# Fitting a helical minibinder to a DUF1579 protein

How do you cover a greasy patch of protein while accommodating the polar groups around it? That is the problem posed by our target, a bacterial DUF1579 domain-containing protein, whose site mixes methionines, leucines and aromatic rings with charged side chains and exposed backbone. All structures and binding outcomes here are computed, and none was measured.

The target: MRLPVVIAALLATSAFAGQEPSLNVTPPKELAKVDFFLGKWEGTEKMLDAMGKSVTAKATMVGTKAIGDMFFQTTHVADLGKTGKMQSMHLISYDIFKRKFTAFWFDSSSPGVTEMSGGFQGNKLIMISKPKEFPGIALPLIMRFTWQRLPQNKLSFLLEMQAGDKWQTVIDGSFKKV

Our starting minibinder, 74 residues long: DDDDDDDDLESLFKAAFDKIKEEIKEFLDDDDDNDEAKALLDYIEDAEDNGNFSVFPLQIARVLFQVLKERKKR

This is the structural model for those sequences.
């Protein structure tokens, strides 16, 4: 019952079969604000190690619409040389009930998922994570990521972490559309 | 098999793991009842055991350890 109707609505190609009323879900109009991230992006990511030394890696980002255009998906790959790649993925949507952007972030160096929420401040999309707790440690960790559209088909990406009262930069990326 | 480029980032991160573990162990020599510092050391060692020599475990450990040190100075 519900599954066939949902599948038909998600698979657009079954328009002839969908004669019954179905749950028509269109993407929230607010999600269009992330359309500028669509496509392929190439650039560099500067990463700070725990000793404050920076390392710069070549990186790529690909932005696509996902899951019936209800989500915007990004994938990142930072090339750390012959020994491996650091990979991550974001799934971004607009929650019409909470009236804010929400995101889930996944990366190759951490199990699990990081849930974030936020919105636009000018040309910046600023997302802040739920506090992350660690067994035996009563100090939550908060992440902030900032995506900014720049002139000439460029964007910047900033990932920061907070404990105590200061934000520390973890990743600072600069990209140009390919 | 010979992969000399492992020395770029992986060696840097391994040295950083060794350094922050050393700092936490020194902290525990002075404050051997600090269960949170013990848990943080366990987290770092778990990341090592899984071969996770990347920026995220290091930065998480650095950030949390800095707060643990500030609490003790108070």
């Amino acid at each position: 019952m519900r599954l066939p109707v949902v599948i038909a609505a998600l698979l657009a190609t079954s328009a002839f079969a969908g004669q019954e009323p179905s749950l028509n879900v269109t993407p929230p109009k607010e999600l269009a604000k992330v359309d500028f991230f669509l496509g392929k992006w190439e650039g560099t990511e500067k990463m700070l190690d725990a000793m404050g030394k920076s390392v710069t890696a070549k990186a790529t980002m690909v932005g696509t619409k996902a899951i019936g255009d209800m989500f915007f998906q990004t994938t990142h790959v930072a090339d750390l040389g012959k020994t491996g790649k650091m990979q991550s993925m974001h799934l971004i949507s607009y929650d019409i009930f909470k009236r804010k952007f929400t995101a889930f972030w996944f990366d190759s160096s951490s199990p699990g998922v990081t849930e974030m929420s936020g919105g636009f401040q000018g040309n910046k999309l600023i997302m802040i994570s739920k506090p992350k707790e660690f067994p035996g440690i009563a100090l939550p960790l908060i992440m902030r990521f900032t995506w900014q559209r720049l002139p000439q088909n460029k964007l910047s990406f900033l990932l920061e972490m907070q404990a105590g009262d200061k934000w520390q930069t973890v990743i600072d990326g600069s990209f140009k559309k390919v | 098999d010979d992969d000399d480029d492992d020395d770029d980032l992986e060696s840097l991160f391994k040295a950083a793991f060794d350094k922050i573990k050393e700092e936490i162990k020194e902290f525990l020599d002075d404050d051997d009842d600090n269960d949170e510092a013990k848990a943080l050391l366990d987290y770092i060692e778990d990341a090592e055991d899984n071969g996770n020599f990347s920026v995220f475990p290091l930065q998480i450990a650095r950030v949390l350890f800095q707060v643990l040190k500030e609490r003790k100075k108070r």

The binder's helix 3 lies across the target's strands, helix 2 meets the target loop around I137, and helix 1 sits near target M51 and L80. Each design edits the best sequence so far, which we call the baseline.

## E10->V, V55->A and I60->T

We begin with E10->V, V55->A and I60->T, and predicted binding hardly changes. Binder V10 settles against target T83, A55 trades target M86 for M47, and T60 keeps target F134 but loses L141 and M161. Gains and losses may cancel, and we keep the starting sequence.

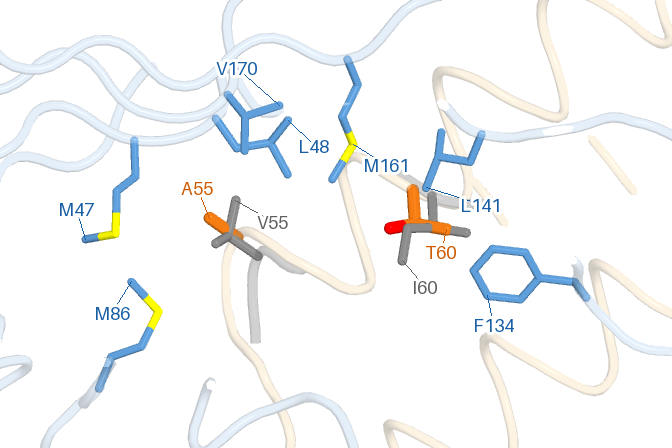
I60->T and V55->A near target M47, M86 and F134, with old side chains gray, new ones orange and target residues blue. In every panel, a dashed line is a polar contact in that particular model; the text follows the consensus of the predictions, so the two can differ.

## L40->N and S54->A

With L40->N and S54->A, the design is predicted to bind more weakly. Binder L40 had covered target I137, and the loop residue S54 had hydrogen-bonded to target S109. Losing either interaction could hurt, but the variant cannot be placed reliably.

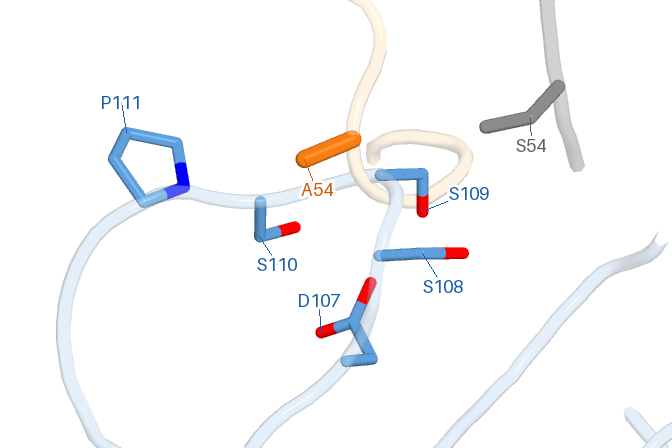
S54->A, overlaid on the baseline pose, near target S109.

## F56->L and P57->N

F56->L and P57->N, early in helix 3, give a design predicted to bind more tightly, so both stay. The leucine retains target W105 and D107 while releasing L159, V170 and I171. Binder N57, like the proline, only grazes target S109. Elsewhere, binder L64 shifts from target L139 to L141, so the helix may seat better, though neither edit can claim the credit alone.

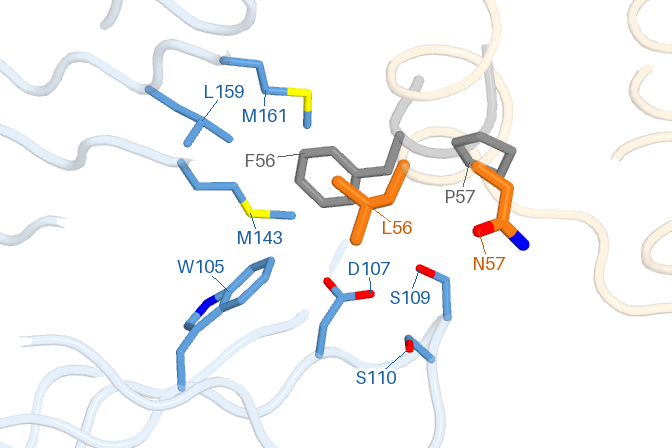
F56->L and P57->N beside target W105, D107 and S109.

## A15->S and L40->F

Try A15->S with L40->F, and the binder is predicted to bind far more weakly. Its A15 had only brushed target M51, whereas L40 rested on target I137. A ring may crowd that loop, but we have no trustworthy pose to check.

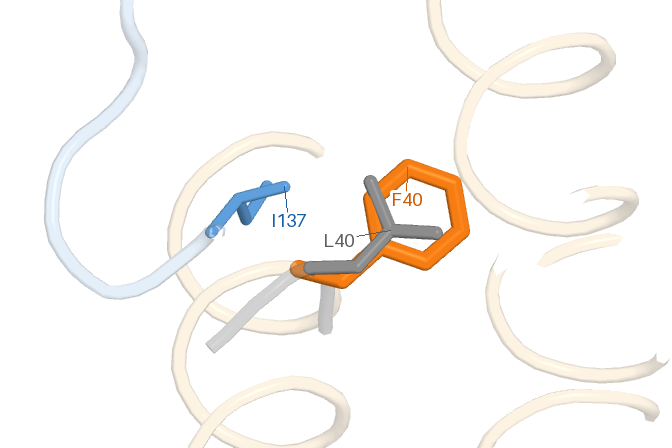
L40->F beside target I137.

## L12->F, R62->F and V67->T

L12->F, R62->F and V67->T leave predicted binding about level, and the baseline stands. Binder position 12 moves from target K82 to T83. Binder F62 gives up a hydrogen bond to target A50's backbone for packing against L48 and G52, perhaps an even trade. The threonine keeps valine's partners, target L139 and A163.

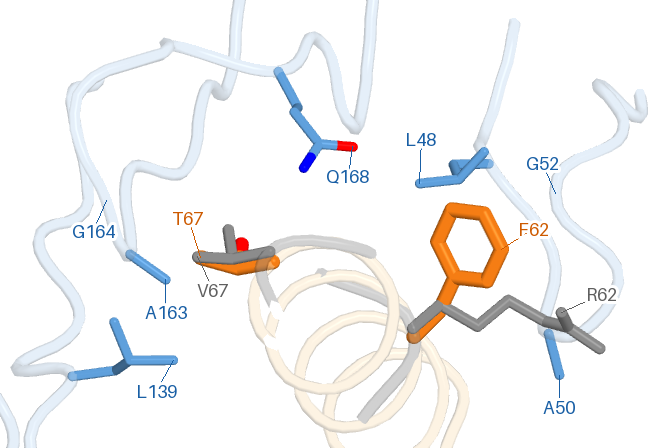
R62->F and V67->T near target L48, G52, L139 and A163.

## L9->W, L56->I and L68->P

The design with L9->W, L56->I and L68->P is predicted to bind more weakly. The first leucine had touched target T83, the second W105 and D107, and the third L139. Where their replacements sit is uncertain. Proline lacks a backbone NH and may disrupt helix 3.

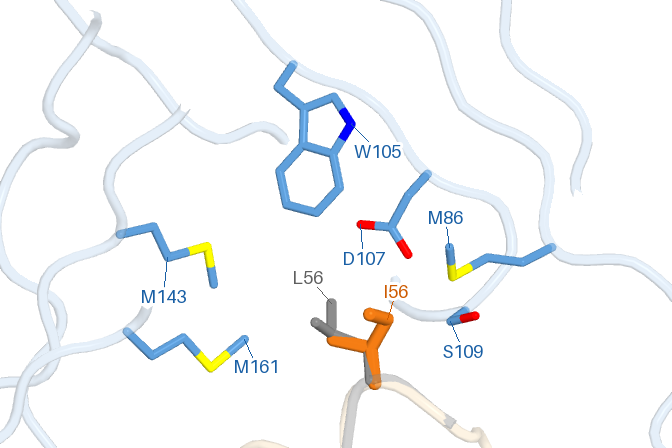
L56->I near target M86, W105 and D107.

## V55->M and V63->Q

After V55->M and V63->Q, the binder is expected to bind more weakly. The methionine leaves target L80 and M86 for M47, L48 and D49. The glutamine keeps target M161, exchanges Q168 for A163 and hydrogen-bonds to K166's backbone. That bond may not repay the cost of taking an amide out of water.

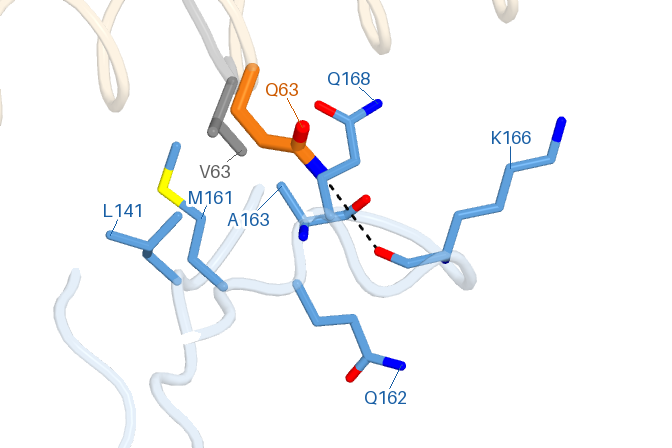
V63->Q beside target M161, A163 and K166.

## D7->N, L40->F and Q66->M

Combining D7->N, L40->F and Q66->M yields a design predicted to bind far more weakly, with no dependable pose. Binder D7 and Q66 had little or no contact, while L40 met target I137. Both designs containing L40->F fall sharply, which implicates the ring without isolating it.

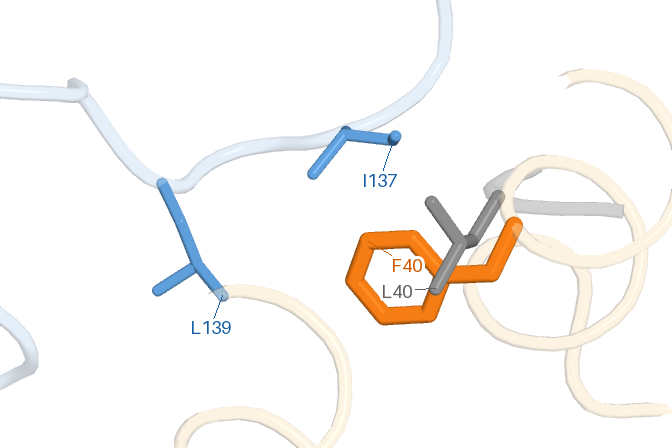
L40->F near target I137 and L139.

## A15->V, Y43->T and L56->F

Next come A15->V, Y43->T and L56->F, and this design is predicted to bind more weakly. Binder V15 reaches target M51, but T43 loses the tyrosine's contact with target F134, a plausible cost. The restored binder F56 meets target M86, L159 and M161 instead of W105 and D107.

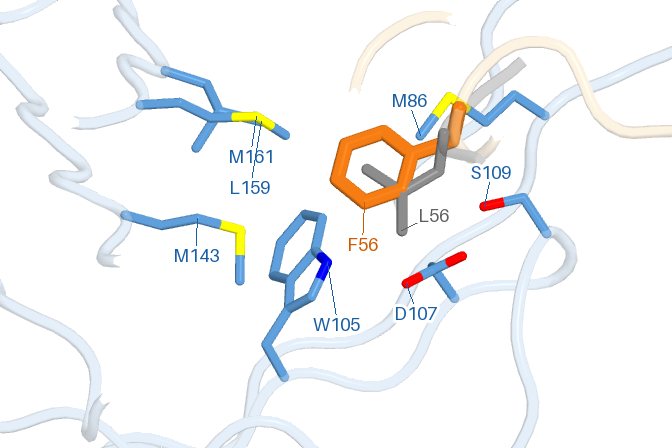
L56->F among target M86, W105, L159 and M161.

## D6->E, L12->F and S54->E

With D6->E, L12->F and S54->E, the binder is modelled as binding more weakly. Its E6 stays off the target, and F12 swaps target K82 for M51 and T83. Binder E54 touches target S108 and S109 but lacks serine's hydrogen bond. That loss, or a negative charge near target D107, may outweigh the added packing.

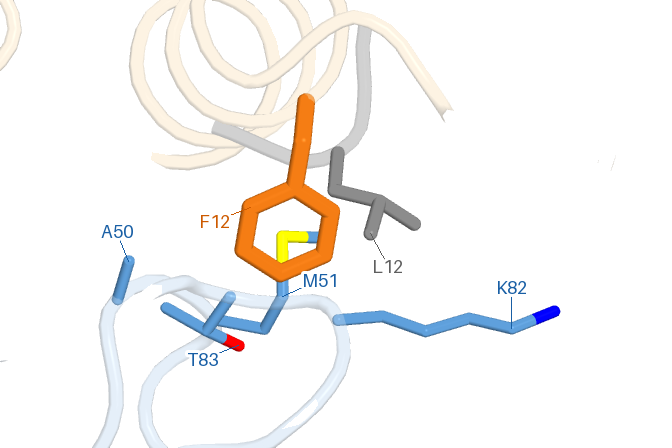
L12->F near target M51, K82 and T83.

## D8->E and V63->L

D8->E and V63->L produce a new baseline, predicted to bind more tightly. Binder D8 had no stable partner, but the longer E8 forms a salt bridge with target K82. The leucine keeps target M161, leaves Q168 and spreads onto Q162, A163 and K166. Charge pairing, broader packing or both could be responsible.

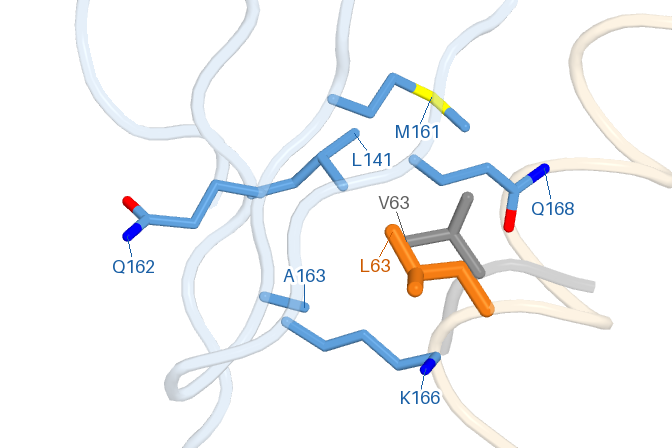
V63->L beside target M161, Q162, A163 and K166.

## D35->Q, Y43->I and R71->W

A design carrying D35->Q, Y43->I and R71->W is predicted to bind more weakly. Binder position 35 still skims target G136. The isoleucine keeps target F134 and adds I137, which binder A39 loses, while W71 drops arginine's contact with target L139. The hold on this loop may suffer from both sides.

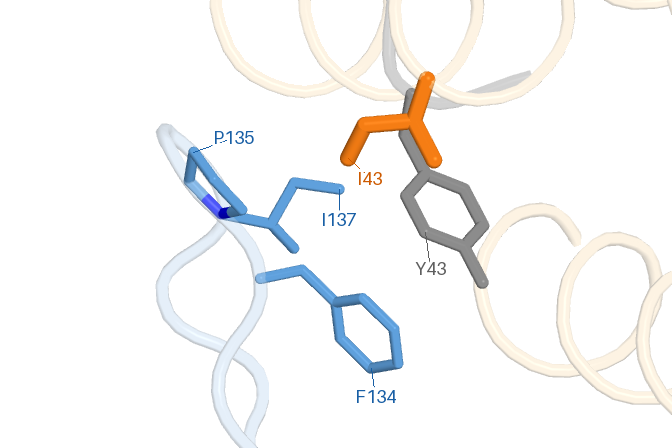
Y43->I beside target F134, P135 and I137.

## E36->S, Q59->N and L63->F

Make E36->S, Q59->N and L63->F, and the design is predicted to bind more tightly, so all three carry forward. The serine preserves contact with target I137 and the hydrogen bond to A138's backbone. The asparagine shifts a backbone hydrogen bond from target L48 to D49. Binder F63 keeps leucine's partners and adds target L141, W167 and Q168. That wider coverage is an attractive explanation, although the edits arrive together.

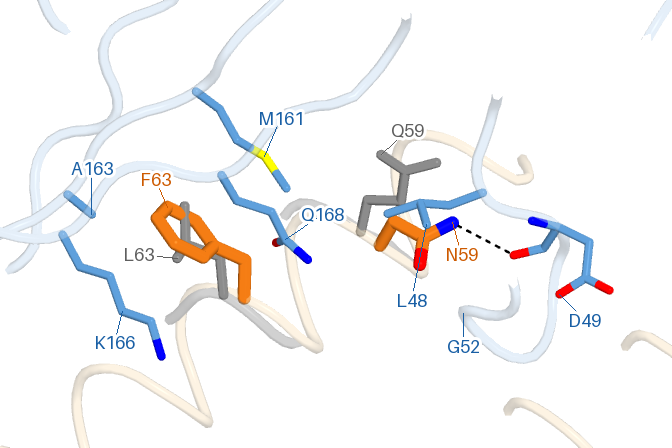
L63->F and Q59->N near target L48, D49, M161 and Q168.

## L58->I and F63->E

L58->I and F63->E give a binder predicted to bind far more weakly, and its placement is unresolved. Binder L58 had touched target A50, while F63 covered the patch around target L141 and M161. Putting a carboxylate on that largely nonpolar surface is probably costly.

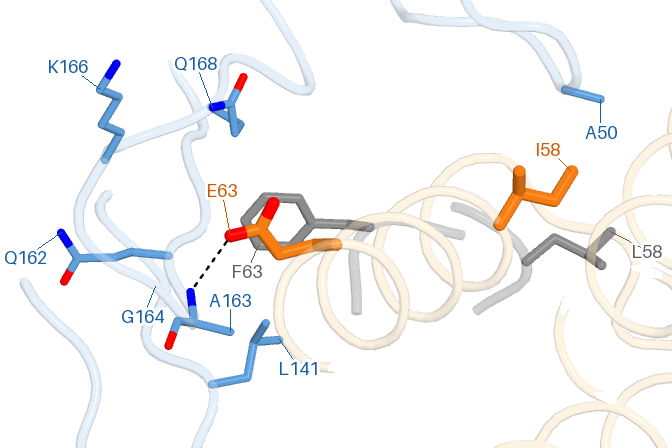
F63->E and L58->I near target A50, L141 and A163.

## L12->I, R62->K and V67->T

With L12->I, R62->K and V67->T, the design is expected to bind more weakly. The isoleucine moves from target A50 and M51 to T83. The lysine hydrogen-bonds to the backbone of target A50 and M51 but loses arginine's packing on M51 and G52, and the threonine loses target K166. Thinner packing along helix 3 may explain the decline.

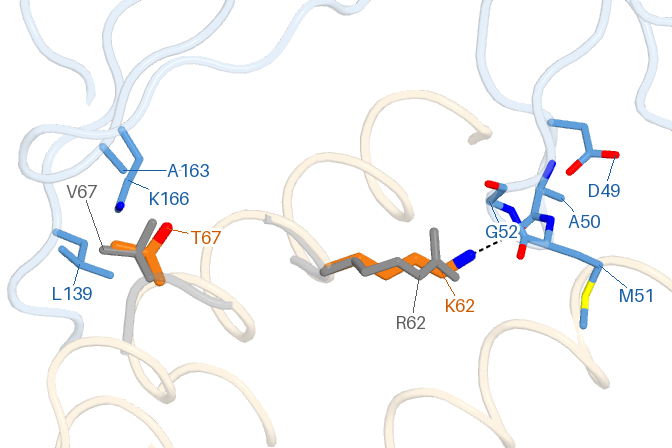
R62->K and V67->T near target A50, M51, L139 and K166.

## I60->L and E70->F

The I60->L and E70->F design is predicted to bind far more weakly. The leucine keeps target L141 but trades M143 for F134. Binder F70 still touches target K166 but cannot form glutamate's salt bridge, and binder R71 loses its hydrogen bond to target A138. Either the missing charge or the altered branching could be to blame.

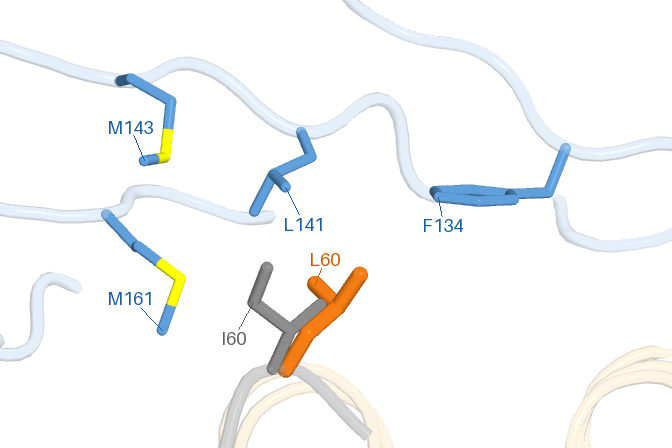
I60->L among target F134, L141, M143 and M161.

## L9->A, E10->R and L12->I

L9->A, E10->R and L12->I, all in helix 1, give a design predicted to bind more tightly, and we keep them. The small alanine vacates target T83, and the arginine finds no lasting partner. Binder I12 leaves target A50 and M51 for T83, joined by binder F13. Since L12->I also appears in a design with weaker predicted binding, the gain may reflect joint repacking.

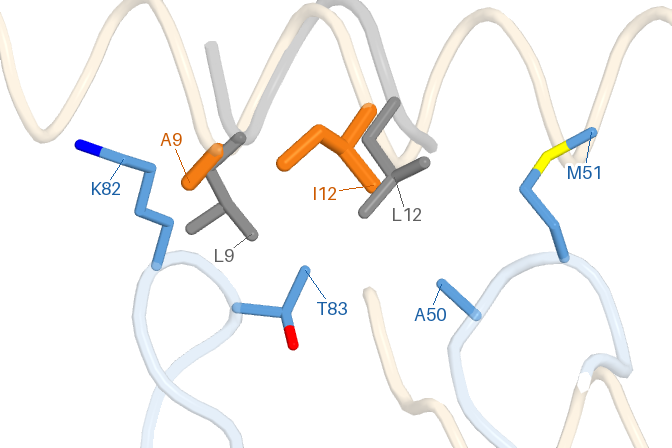
L12->I and L9->A near target A50, M51, K82 and T83.

## What this target wants

That design is our overall best, predicted to bind far more tightly than the start, with a confidently modelled interface. It carries D8->E, L9->A, E10->R, L12->I, E36->S, F56->L, P57->N, Q59->N and V63->F.

Its sequence: DDDDDDDEARSIFKAAFDKIKEEIKEFLDDDDDNDSAKALLDYIEDAEDNGNFSVLNLNIARFLFQVLKERKKR

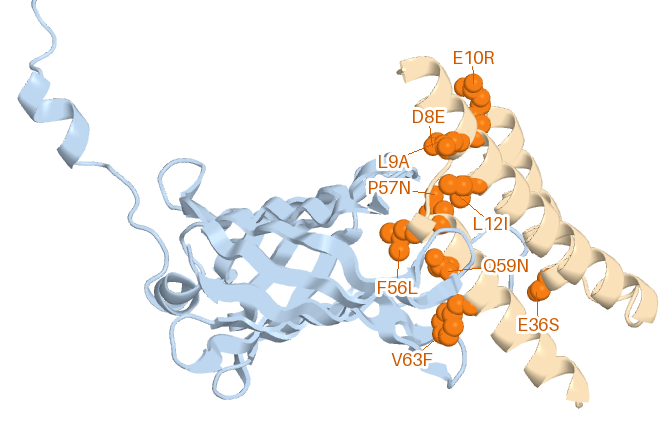
The final complex, with the target pale blue, the binder pale orange and side chains that differ from the start as orange spheres.

The predictions favor a nonpolar face on helix 3: binder L56 against target M86 and W105, binder I60 against target L141 and M143, and a broad ring at binder position 63 over the surface around target M161. Binder L40, Y43, L64 and V67 hold the target loop from F134 to L139, while binder I12 and F13 cover target T83.

Around that core, they favor polar side chains with matching partners. Binder E8 and E70 pair with target K82 and K166, binder S36, N59, R62 and R71 hydrogen-bond to the target's backbone, and a small serine at binder position 54 sits against target S109.

What should we avoid in the binder? The predictions argue against polar or charged residues at 63, phenylalanine or asparagine at 40, losing the ring at 43, proline late in helix 3, and I60->L together with E70->F. Because the edits come in groups, each single-position lesson remains an inference.